The binder covered a target surface formed by an extended stretch of backbone, the hydrophobic side of a neighbouring helix and a nearby patch ringed by charged residues. The target was the RNA-binding PUA-like domain-containing protein of rRNA small subunit methyltransferase F from a Nitrososphaeria archaeon, and the binder was a 71-residue minibinder. Every structure and binding outcome described here was computed, not measured.

Target sequence: MRILDHSSRKILEKLLYDQHGVRDAFREFVLVMGGDGKIRATTLETVEVAGKIRKVLQIGLYVAKYRKSKNEVFLSIDGSQLLNDQLTKNVVELSEEECREWMRGAPVKLSTDSYGKYVVGKIEKIYLGSARVSRDGKAYPQVAAWRRIPEE

Starting binder: MDIDDFDVILQGFSSKSPDTARIFYDSAQRAKERAERKGNRPVVPVVFKAEGRNNPDAIVAEVERRIEALR

Backbone model:
């Protein structure tokens, strides 16, 4: 796990600006990234304290995942909730039924083909993280397995 | 249970937004529940507001107080 340097941060910010219209994404946070590409929002104080405590399992809030091989990023549920109404592009309003399918990790059919590679799902004022858009006209949720609701 | 028998989830934030605080608190609780379901050792989530003049030793002392209260 390491703190993102200036150039890496600029890459992330550009990707999120292009995808979702967010300017200076997560500017108030220090961002750290693990070997799995997960990006966590934290503070310098948190990083310093973590070096002084034994048995730290986790530092910071999981907000985004970077896929280096494809130069792609998508927001987690918590990342999309932090950004909330800063998200102005590639946001899909979900019905209640679509929200349940999304939270099961099941694909949701899109009503248009004008979306980019990733969309953020939303029901009312609640942001539900990202889905990858496929050529089959469906969004495939990227909800972590432990956040998913069970199948019926 | 010894103080060394606990694992710690450490989350700090600097925003004054109540919504940001709630997101961090809820996330820390979910992470504790997930880790404990995996059969990991007991987990103490510590969420604190970083205010720019924080003393790291004071935060460490608070973590230790939280663990002691659970023993």

## Mutant 1

Changing binder Val8 to Tyr, Arg41 to Lys and Phe48 to Trp was predicted to be neutral, and the starting design was retained. In the first strand, Tyr8 preserved valine's packing on target Ile53 and its backbone hydrogen bonds to Lys55 and Leu57. Lys41 still placed a positive charge near target Lys55. Trp48 added a hydrogen bond to target Glu45, without overall benefit.

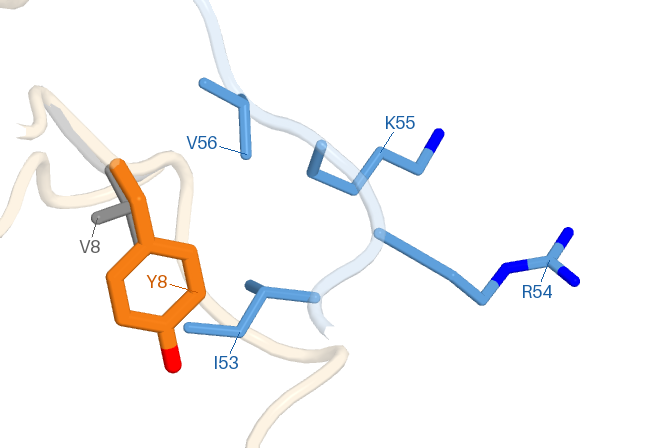
Val8 to Tyr beside target Ile53, Arg54, Lys55 and Val56, with the old side chain gray, the new one orange and target residues blue. Dashes in these pictures mark polar contacts in a single prediction; the text counts only contacts that most of the models share.

## Mutant 2

Ile9 to Met, Ser15 to Ala and Arg30 to Phe together gave a poorer predicted binder. Met9 still lay against target Gln58, while Ala15 lost a marginal contact with Glu28. In the first helix, Phe30 packed against target Trp146 and Arg147 but could not form arginine's salt bridge to Asp78. No single mutation could be blamed.

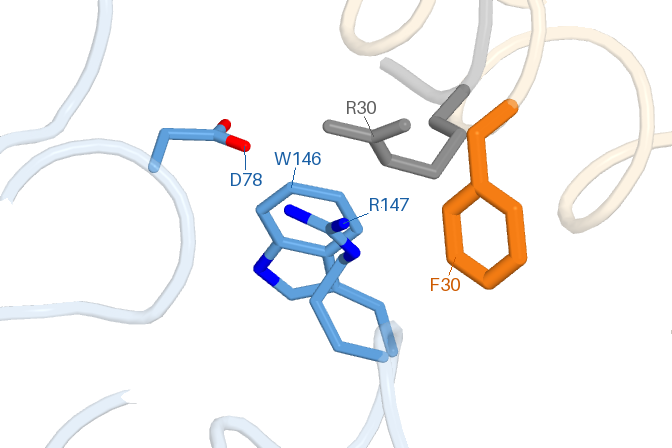
Arg30 to Phe near target Asp78, Trp146 and Arg147.

## Mutant 3

The combination of Val8 to Thr, Ile23 to Val and Val60 to Tyr was predicted to be deleterious. Thr8 kept the backbone hydrogen bonds but stopped packing on target Ile53, perhaps because a hydroxyl suits that greasy neighbour poorly. Val23 kept isoleucine's partners, and Tyr60 lost contact with target Lys52.

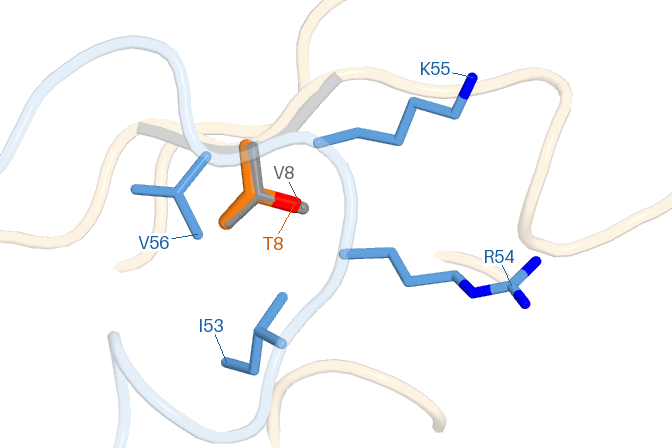
Val8 to Thr beside target Ile53, Arg54, Lys55 and Val56.

## Mutant 4

Asp4 to Asn was predicted to be neutral. Removing this loop residue's charge reduced its salt bridge with target Arg54 to a glancing contact, suggesting that the ion pair contributed little.

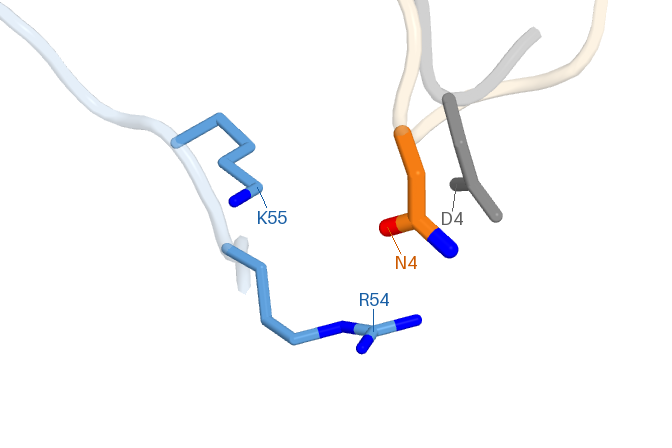
Asp4 to Asn near target Arg54 and Lys55.

## Mutant 5

A mutant with Asp7 to Asn, Phe24 to Gln and Pro56 to Ala was a poorer predicted binder. In the first helix, Phe24 had rested on target Phe29 and Leu61, whereas the polar glutamine reached only Leu61. Losing the aromatic contact was a plausible cause, but Asn7 also loosened from target Leu57, and Ala56 settled against Glu48.

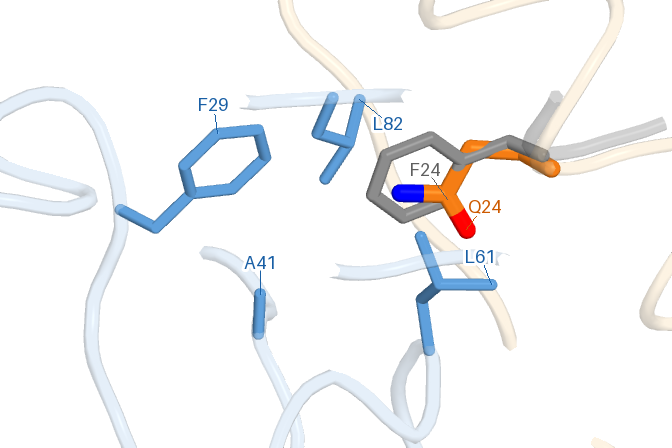
Phe24 to Gln among target Phe29, Ala41, Leu61 and Leu82.

## Mutant 6

Gln11 to Met was predicted to be beneficial and gave the best design so far. This first-strand glutamine had packed only on target Gly60, while methionine also reached Leu61. A flexible, nonpolar side chain probably suited this hydrophobic spot better than an amide. Next door, binder Gly12 gained a backbone hydrogen bond to target Thr42.

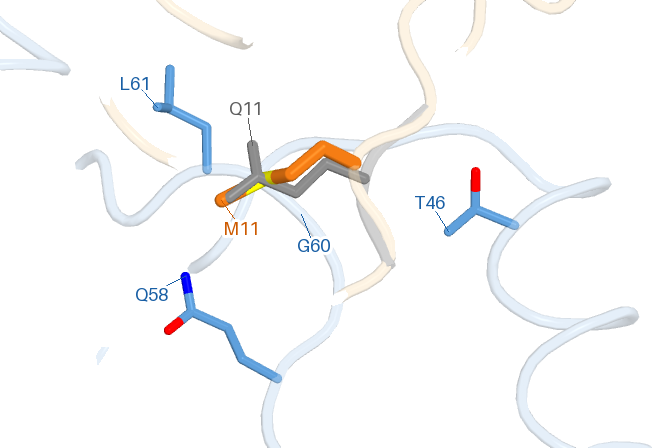
Gln11 to Met near target Thr46, Gln58, Gly60 and Leu61.

## Mutant 7

Adding Phe6 to Met and Ile59 to Met produced a better predicted binder, and both were carried forward. Loop position 6 only grazed target Lys55 with either residue. In the second helix, Met59 extended isoleucine's contact with target Val49 to Glu45. That reach may have helped, although the mutations were not separated and other contacts shifted in both directions.

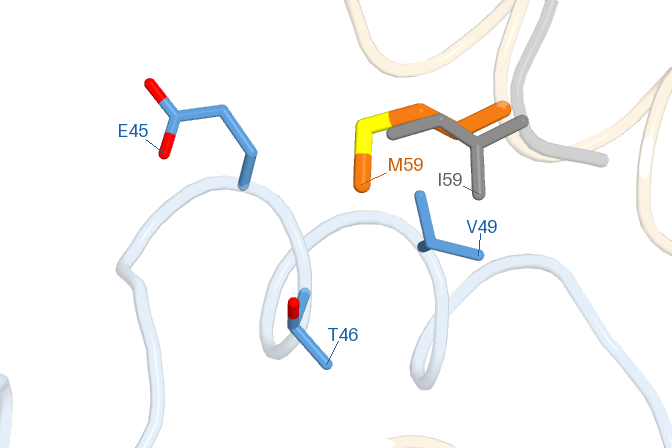
Ile59 to Met near target Glu45, Thr46 and Val49.

## Mutant 8

Met11 to Ile made a poorer predicted binder than the best design so far. Isoleucine kept target Gly60 but, like the original glutamine, missed Leu61, and binder Ile23 lost Leu61 too. Hydrophobicity alone was apparently insufficient: the position seemed to need methionine's unbranched reach as well.

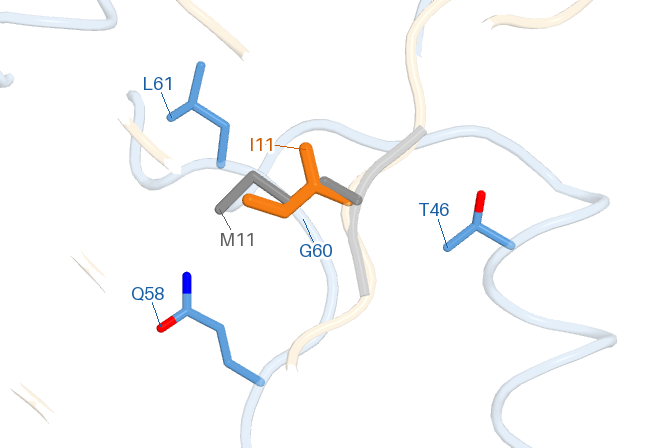
Met11 to Ile near target Thr46, Gln58, Gly60 and Leu61.

## Mutant 9

Leu10 to Asn was predicted to be deleterious. From the first strand, leucine had nestled against target Val49, Ala50 and Val56. Asparagine kept the backbone hydrogen bonds to target Gln58 and Gly60 and added a hydrogen bond to the Thr46 backbone, but gave up that packing. The new bond apparently could not repay the lost hydrophobic contact.

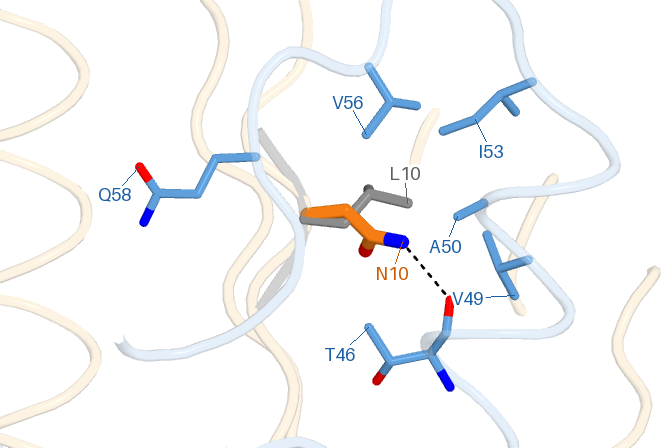
Leu10 to Asn among target Thr46, Val49, Ala50, Ile53, Val56 and Gln58.

## Mutant 10

With Met6 to Phe, Val8 to Phe and Asn40 to Tyr, the design was a better predicted binder and became the best design so far. Phe8 restored packing on target Ile53, which valine had by then lost. Tyr40 lay against target Leu57 from a loop position that had lacked any stable contact. The reverted Phe6 still only brushed target Lys55. Covering the two hydrophobic residues probably helped, though credit could not be divided.

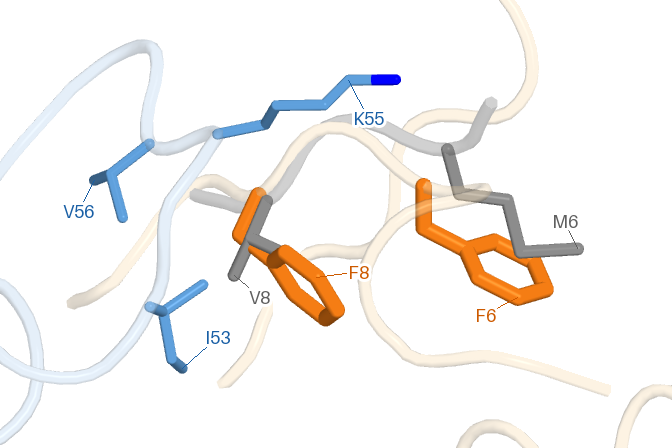
Val8 to Phe and Met6 to Phe near target Ile53, Lys55 and Val56.

## Mutant 11

The predicted effect of Val63 to Ile was neutral. In the second helix, valine had packed on target Ile53, whereas the larger isoleucine only skimmed it and Val49. The extra methylene group brought no evident gain.

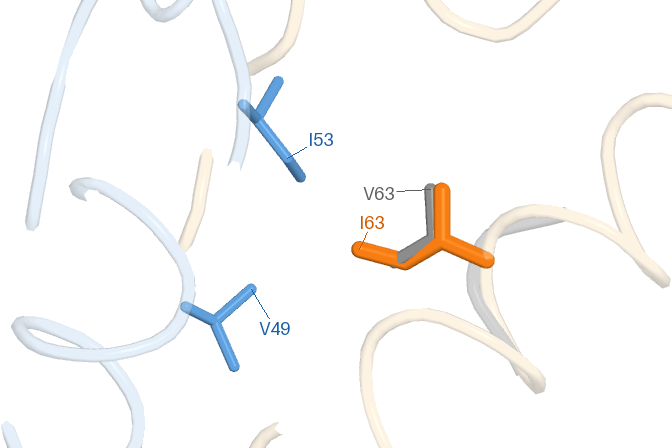
Val63 to Ile near target Val49 and Ile53.

## Mutant 12

Phe8 to Met, Leu10 to Asp and Ile23 to Val were together predicted to be strongly deleterious. No reliable binding arrangement emerged, so new contacts could not be assessed. A charge replacing the leucine beside target Val49, Ala50 and Val56 was the likeliest cause, given the asparagine result. However, the other mutations also altered residues that had packed on the target.

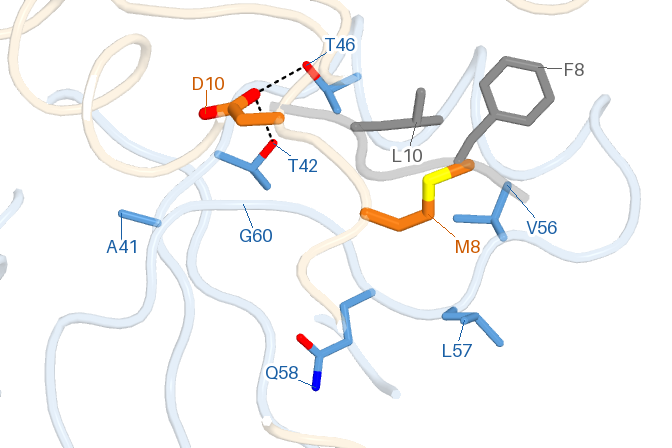
Leu10 to Asp and Phe8 to Met with target Ala41, Thr42, Thr46, Val56, Leu57, Gln58 and Gly60.

## Mutant 13

Asp2 to Thr with Phe13 to Tyr was predicted to be neutral. Position 2 made no lasting target contact before or after, and either ring at position 13 only grazed target Phe29 and Thr43. Both sites seemed peripheral.

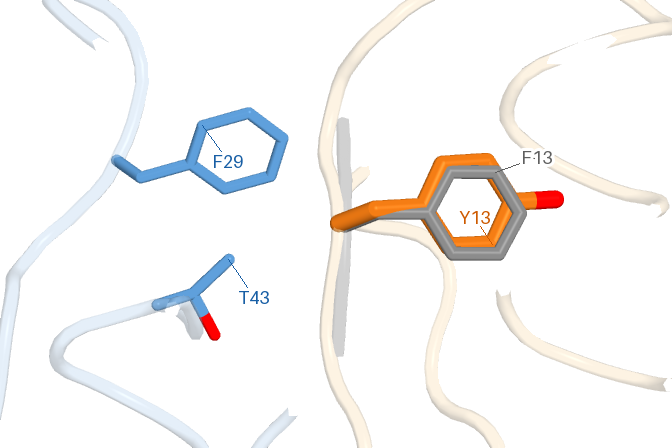
Phe13 to Tyr near target Phe29 and Thr43.

## Mutant 14

Combining Ile3 to Met with Val63 to Ile yielded neither a better nor a poorer predicted binder. Met3 took over isoleucine's packing on target Ile53, a like-for-like hydrophobic exchange, and Ile63 again made only light contact.

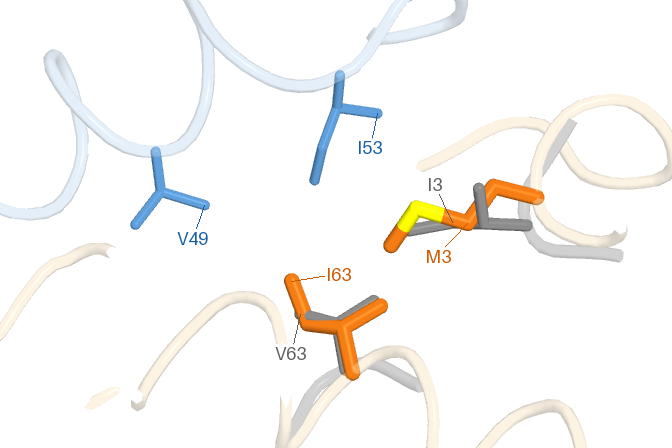
Ile3 to Met and Val63 to Ile near target Val49 and Ile53.

## Mutant 15

Phe6 to Trp, Thr20 to Trp and Arg37 to Trp made a far poorer predicted binder. In the first helix, Trp20 added target Glu28 and Phe29 to threonine's contact with Leu82. Trp6 remained marginal and Trp37 had no stable partner. Meanwhile, binder Ile3, Ile9 and Phe24 lost packing on target Ile53, Leu57 and Leu82, respectively. The bulky rings may have disturbed the fit, but the contacts did not fully explain so large a decline.

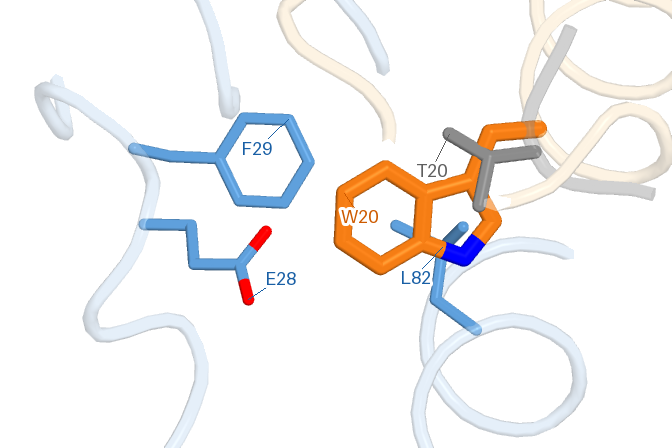
Thr20 to Trp near target Glu28, Phe29 and Leu82.

## Mutant 16

Arg30 to Lys was predicted to be neutral. Lysine lost the salt bridge to target Asp78 and packed on Trp146 instead of Arg147, while staying near the latter's positive charge. The bridge therefore looked dispensable, and its loss alone probably did not explain mutant 2.

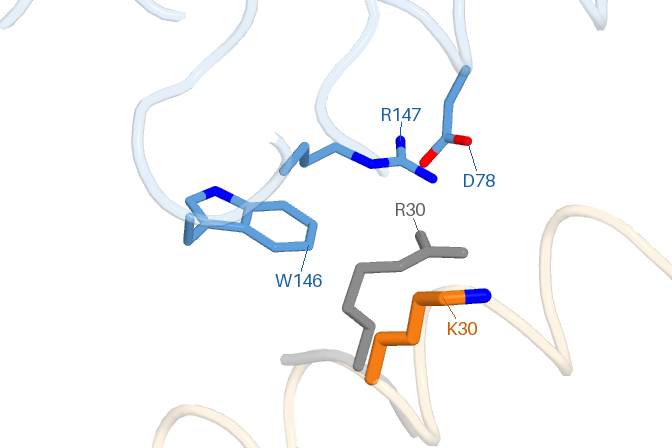
Arg30 to Lys near target Asp78, Trp146 and Arg147.

## Final design

Mutant 10 was the best overall, a far better predicted binder than the start, with a confidently modelled interface. It carried Val8 to Phe, Gln11 to Met, Asn40 to Tyr and Ile59 to Met.

Final binder: MDIDDFDFILMGFSSKSPDTARIFYDSAQRAKERAERKGYRPVVPVVFKAEGRNNPDAMVAEVERRIEALR

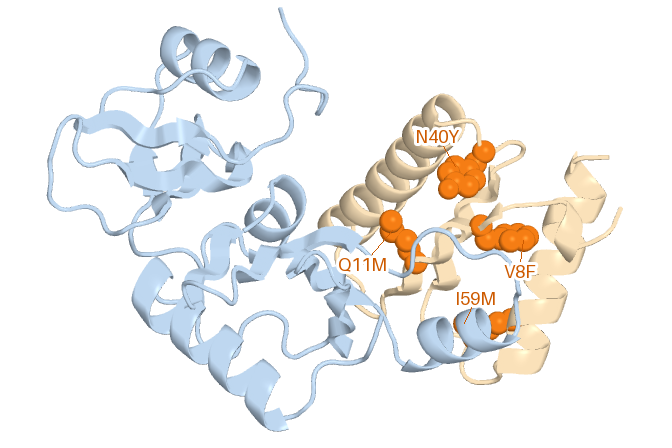
The whole final complex, with the target pale blue, the binder pale orange and side chains that differ from the start as orange spheres.

## What the target wants

The predictions favored a binder strand paired with the target backbone from Lys55 to Gly60 and flanked by hydrophobic packing. The clearest preferences were leucine at binder position 10, against target Val49, Ala50 and Val56, and methionine at 11, reaching Leu61. Support from combined mutations extended to Phe8 on target Ile53, Tyr40 on Leu57, Met59 on Glu45 and Val49, and Phe24 on Phe29 and Leu61. Binder Ile23 also packed on target Leu61 and Leu82.

The salt bridges from binder positions 4 and 30 were each expendable in the models. The predictions argued against polar or charged residues at 10 and isoleucine at 11 and, less certainly, against threonine at 8, glutamine at 24 and adding several tryptophans around the edge of the interface.